User: Which surface of bacterial 7,8-dihydroneopterin aldolase does this minibinder cover?

Target: MSGKKSCDRIIINGMEFYGYHGVLPAERELGQPFIIDLEISCDLKEAGESDDLAKAVDYNRVFEAVKKIVTGEPFSLIEALAERIAEAVLAEYPVAEVLVRVKKPHAPLKGTFSYVAVEISRGGEGCG

Starting binder: SRAEYQRNIRLLIRRFDETYEFNGDTPSPELRQGFIDALNEAEKQNKSLDELFGIRKYYLSLQ

Computed backbone of the complex, before any changes:
Amino acid sequence: MSGKKSCDRIIINGMEFYGYHGVLPAERELGQPFIIDLEISCDLKEAGESDDLAKAVDYNRVFEAVKKIVTGEPFSLIEALAERIAEAVLAEYPVAEVLVRVKKPHAPLKGTFSYVAVEISRGGEGCG
Amino acid sequence: SRAEYQRNIRLLIRRFDETYEFNGDTPSPELRQGFIDALNEAEKQNKSLDELFGIRKYYLSLQ
Repeated sequence: MSGKKSCDRIIINGMEFYGYHGVLPAERELGQPFIIDLEISCDLKEAGESDDLAKAVDYNRVFEAVKKIVTGEPFSLIEALAERIAEAVLAEYPVAEVLVRVKKPHAPLKGTFSYVAVEISRGGEGCG
Repeated sequence: SRAEYQRNIRLLIRRFDETYEFNGDTPSPELRQGFIDALNEAEKQNKSLDELFGIRKYYLSLQ
């Protein structure tokens, strides 16, 4: 039954942008790549049944909104960057939930790792 | 440009030092010089900024 519920997701993973977020001086001056994953929980049934673009979330607008935020004014914390992205998506679309993951492959840590990331989920209107 | 590339190298070295400071540590002189030498060699080979970040990441993994 849960597979038939209206809590479907739109997934845009691996959006890479160059930004200047961070707390360290040379980090903010040089910048680095950030990778954004986004999952938007909303009911996709009406768009899928009608094949009507007007009933779908516009992936291009979402991508451009994320790009504008990540390449814009720098934040000290990737938590804050993630919050700003979530706010922008929820403000534009009446969706049930947005999951935002901000990956920082070149975080200021010693050791072997692929990336440091934060992942948040924020609710809006709609599915659940 | 060559000047921008050299600026990026200087900033990567500063980021390396800042990372150690942030973690309450100091790189050994040998490790730090090895990193600098690797960046200078990468410059001779015209490596991309992404590749320079990779070199930094590798050297941070050695201590």

Expert: Its first and third helices cover the target's short helix around A26 and L30, neighboring strands, and the loop from P105 to S114. All structures and outcomes here are computed predictions, untested by experiment. Each mutant is compared with the template, the best design so far.

User: Binder L49 touches target Y18, and L60 hydrogen-bonds backbone to backbone with target G111. Would L49F and L60V make the complex more or less stable?

Expert: Far less stable, by prediction. F49 shifts to target L30, and V60 meets target K110 without the backbone bond. Either lost contact could matter.

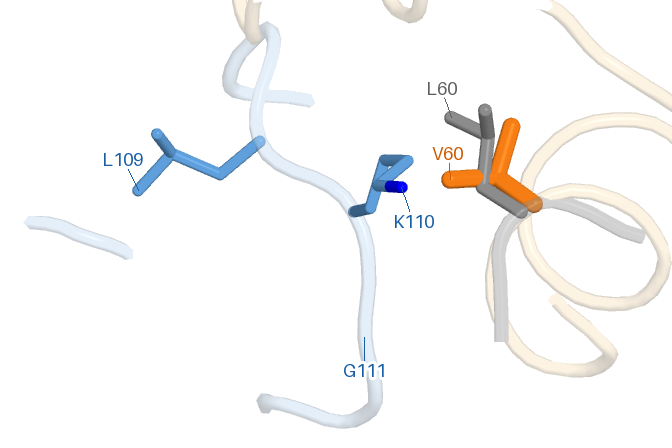
L60V beside target L109, K110 and G111, with the old side chain gray, the new orange and the target blue. Each close-up shows one of several predicted models, with close polar atoms joined by dashes; the discussion ignores those that don't recur across predictions.

User: Binder L12 touches target L30; F53, target L30, Q32, P33 and H106; and S61, target T112. R56 grazes the target loop. What do L12A, F53I, R56L and S61E do to binding?

Expert: Decline, predicted to be large. A12 hardly reaches target L30, I53 loses target Q32 and P33, L56 has no lasting partner, and E61 adds target G111. Smaller side chains probably leave that L30 poorly covered.

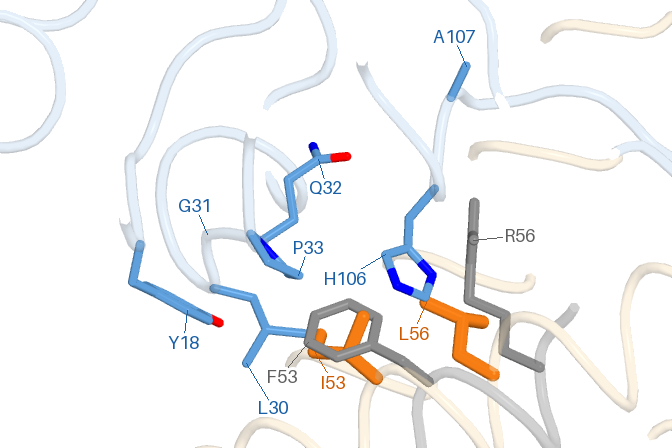
F53I and R56L near target L30, Q32, P33 and H106.

User: Binder N8 touches target L30, E18 and N23 bond to the backbones of target A26 and P108 respectively, and Q63 is free. Is binding better after N8I, E18S, N23W and Q63E?

Expert: No, it is predicted to be far worse. W23 adds target L109 and K110, but S18 only brushes target L24 and A26, perhaps too short for the bond.

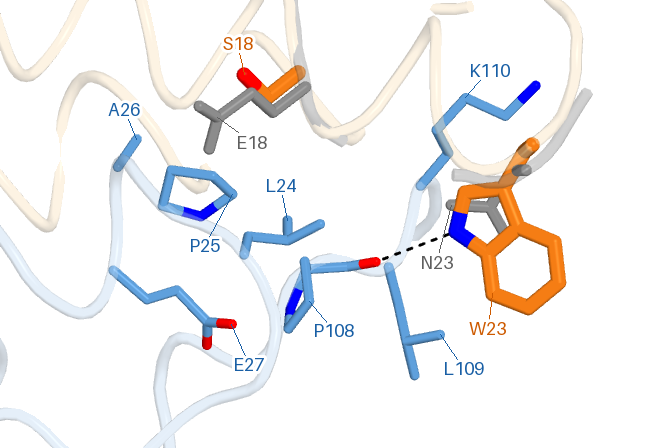
E18S and N23W near target L24, A26, P108 and K110.

User: Binder R15 bonds to target G31, Q32 and H106. Would R15Q, with N8E and F53E by target L30 and L60E by target G111, raise or lower stability?

Expert: Lower it sharply, as modelled. No reliable placement emerges, possibly because new charges face a nonpolar patch.

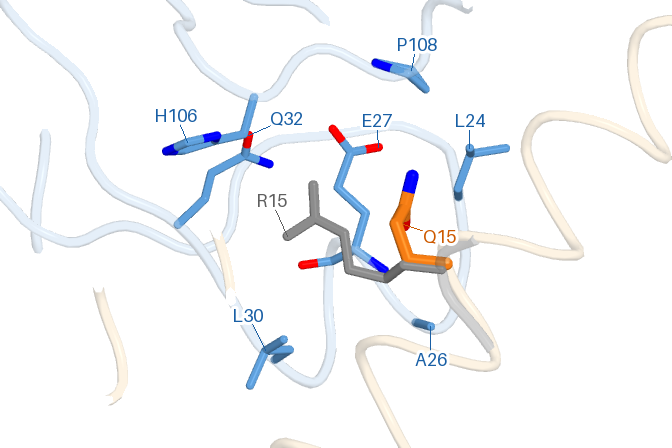
R15Q laid onto the template's pose, near target A26, L30, Q32 and H106.

User: Binder F22 rests on target L24. What verdict describes binding with F22L and that same R15Q?

Expert: Unchanged, roughly, in the prediction, so the template stays. L22 keeps its partner, and Q15 bonds to target A26's backbone. Arginine's bonds seem replaceable.

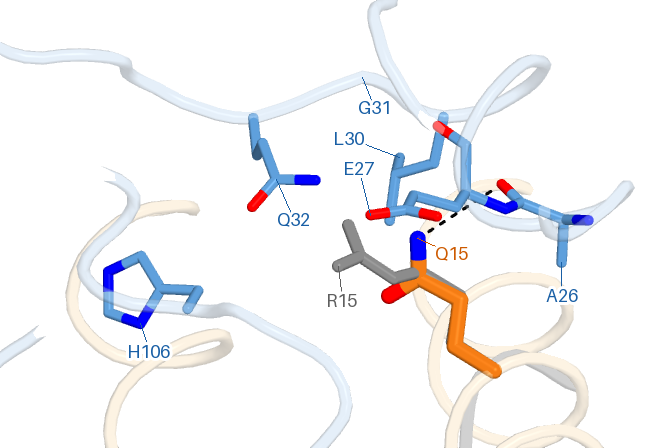
R15Q near target A26, E27, G31 and H106.

User: Binder L12, E18 and L60 meet target L30, A26 and G111 respectively. Do L12H, E18D and L60I improve binding?

Expert: No, predicted binding is much worse, and the pose is uncertain. Histidine may suit target L30 poorly, or aspartate may fall short.

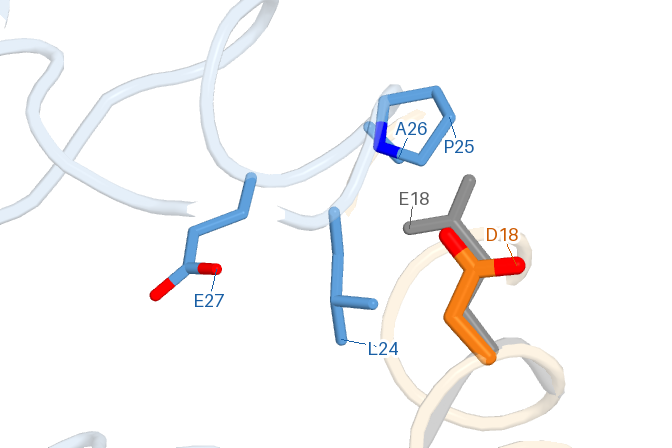
E18D laid onto the template's pose, beside target L24 to E27.

User: Binder L11 touches target E29 and L30, F22 target L24, and L49 target Y18, while G54 lacks a steady partner. Is the complex more or less stable with L11M, F22A, L49R and G54Y?

Expert: Much less stable, as computed. Lost nonpolar packing is plausible, but there is no dependable pose to show it.

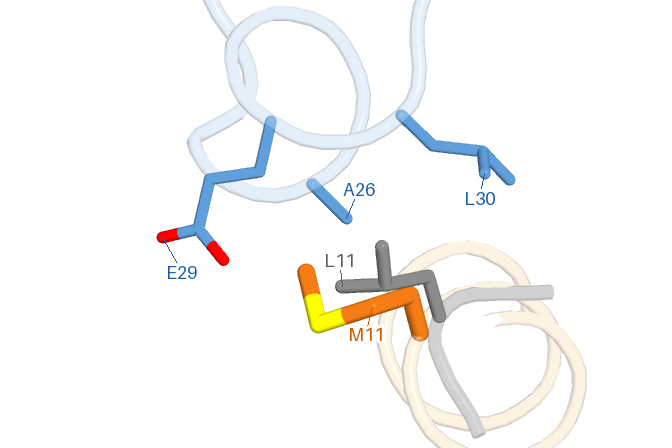
L11M near target A26, E29 and L30.

User: Binder Y20 lies against target K110, and Q63 is free. Your verdict on Y20K with Q63W?

Expert: Decline, in predicted binding. K20 lets go as W63 reaches target K110, and binder N23 loses its bond to target P108. The two lysines may repel.

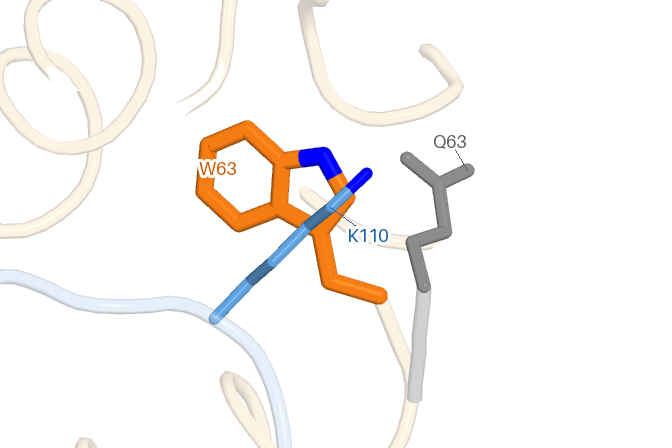
Q63W beside target K110.

User: Is binding better after E18S and Y20E, which alter the contacts with target A26 and K110?

Expert: No, it is expected to be far worse, with no clear docking. Both mutants carrying E18S fare badly, which casts suspicion on it without isolating it.

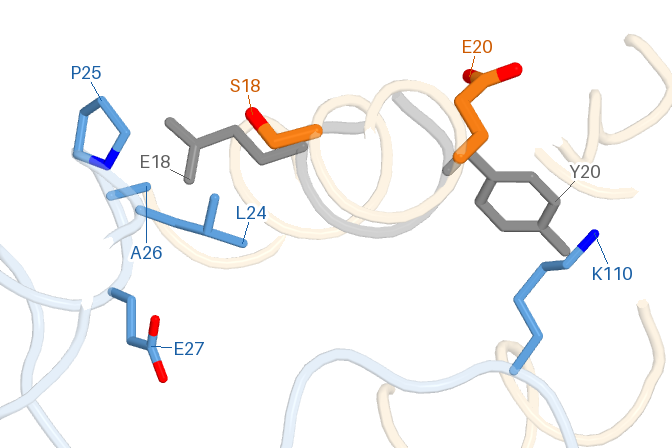
E18S and Y20E laid onto the template's pose, near target L24 to E27 and K110.

User: Binder L11 and F53 share target L30, and E18 holds target A26. Would L11A, E18N and F53L stabilize or destabilize the complex?

Expert: Destabilize it greatly, by prediction. The new contacts are unresolved, though all three swaps shrink side chains and may leave gaps.

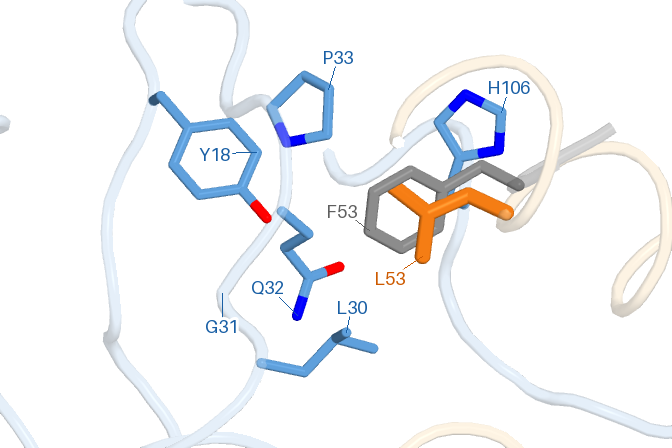
F53L near target L30, Q32, P33 and H106.

User: What follows from E18N, facing target A26, with G54S, at a position lacking steady contact?

Expert: Decline, a steep one in modelled binding, with no trustworthy pose. Glutamate's charge may suit the exposed backbone amides where the target helix begins, although G54S could also contribute.

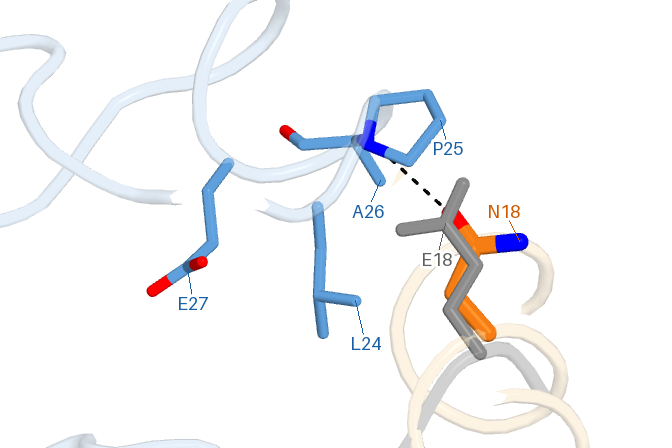
E18N beside target L24 to E27.

User: Binder F53 spans target L30 and H106, and L60 pairs with target G111. Is binding better with F53L and L60S?

Expert: No, the prediction is far worse. The placement is too doubtful to explain why, though both swaps remove nonpolar bulk.

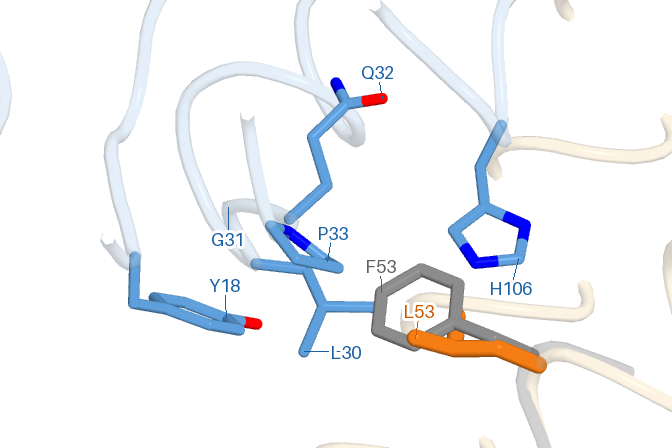
F53L laid onto the template's pose, near target L30, Q32, P33 and H106.

User: Binder R7 and R14 form salt bridges with target E29. Would R7K and R14V leave the complex more or less stable?

Expert: More stable, as predicted, and this mutant becomes the template. K7 keeps its bridge, while V14 settles against target A26. That nonpolar contact may offset the lost bridge, but neither swap is seen alone.

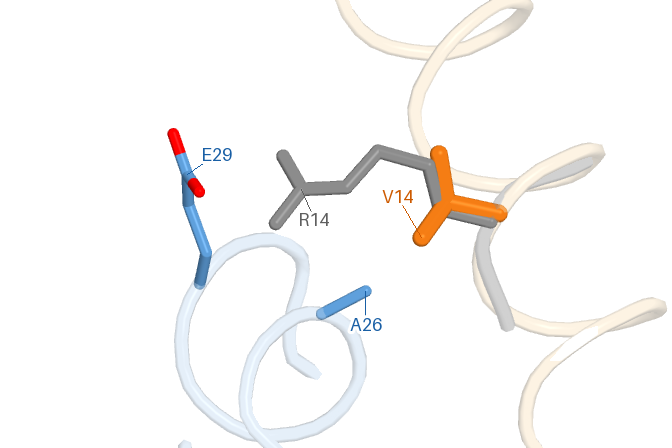
R14V near target A26 and E29.

User: Binder L11 touches target E29 and L30, E18 now bonds to target A26 and E27, R56 skims the target loop, and L60 pairs with target G111. A verdict on L11F, E18L, R56K and L60F?

Expert: Decline, computed to be large, and the pose is unsettled. Leucine's side chain cannot make glutamate's hydrogen bonds, and the new rings may crowd the interface.

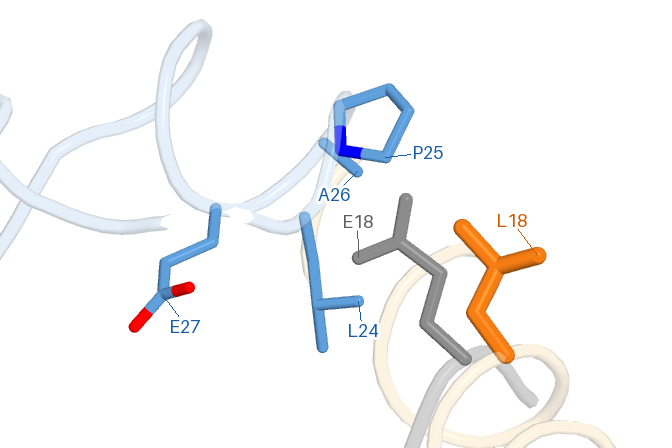
E18L laid onto the template's pose, beside target L24 to E27.

User: Binder R15 bonds to the target backbone at G31 and H106, N23 at P108, and K57 at P105, F113 and S114. Is binding better after R15F, N23F and K57R?

Expert: Better, yes, by prediction, so all three enter the template. F15 lies against target L24, E27 and P108, and F23 against target L109 and K110. R57 keeps the backbone bonds and adds a bond to target H106. Burying more nonpolar surface may help.

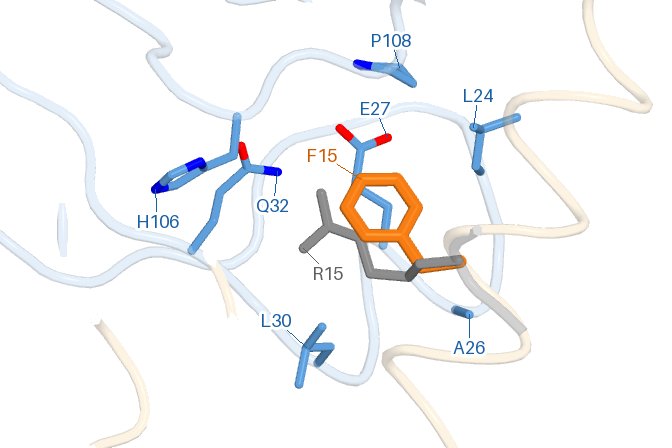
R15F near target L24, E27 and P108.

User: Binder V14 touches target A26, F23 and R57 hold the target loop, and G54 remains free. Would V14R, F23N, G54A and R57K make the complex more or less stable?

Expert: More stable, as modelled, making this the template. R14 regains its bridge to target E29, N23 its bond to target P108, and K57 its packing against target F113. A54 has no steady partner but may stiffen its helix. Since three swaps restore starting residues, V14, F23 and R57 appear dispensable.

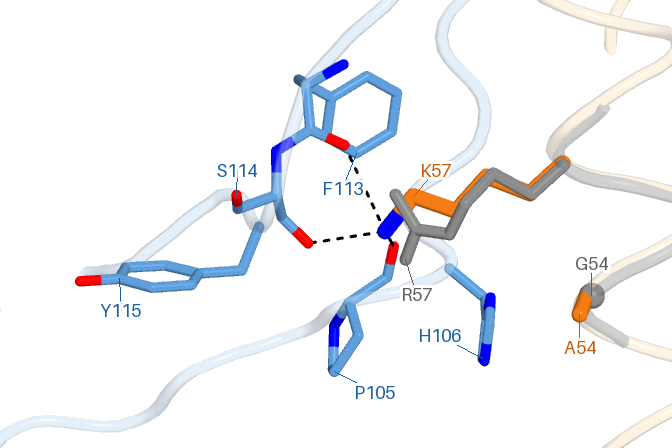
R57K and G54A near target P105, H106, F113 and S114.

User: Which design ranks highest overall?

Expert: That one, with predicted binding far better than the start's. It carries R7K, R15F and G54A: SRAEYQKNIRLLIRFFDETYEFNGDTPSPELRQGFIDALNEAEKQNKSLDELFAIRKYYLSLQ

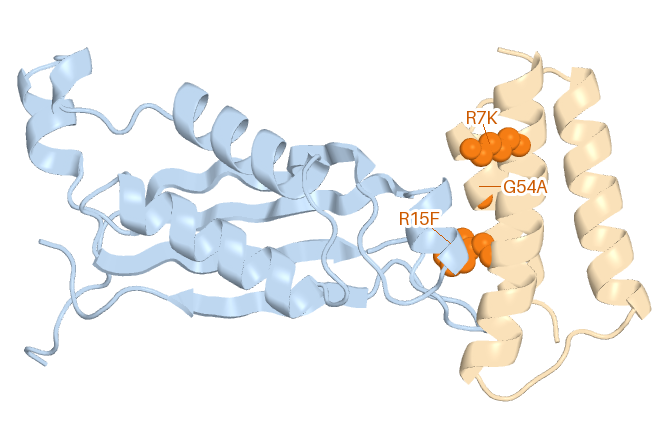
The whole final complex, target pale blue and binder pale orange, with side chains that differ from the start as orange spheres.

User: What does this target want from a binder?

Expert: The predictions favor nonpolar cover around the target helix: binder L11, L12 and F53 over target L30, and binder F15 and F22 over target L24, with leucine apparently tolerated at 22. They also favor polar side chains that reach the target backbone: binder E18 at target A26, N23 at target P108, and K57 at target P105, F113 and S114. Binder L60 pairs its backbone with target G111, R14 bridges to target E29, and Y20 and D25 hold target K110. Lysine at 7 and alanine at 54 accompany gains, though neither ends up with a steady contact.

The predictions argue against replacing binder E18, F53 or L60, since every mutant doing so falls far behind, as do those changing L11, L12 or L49. Those swaps always come with others, so each position's importance remains an inference.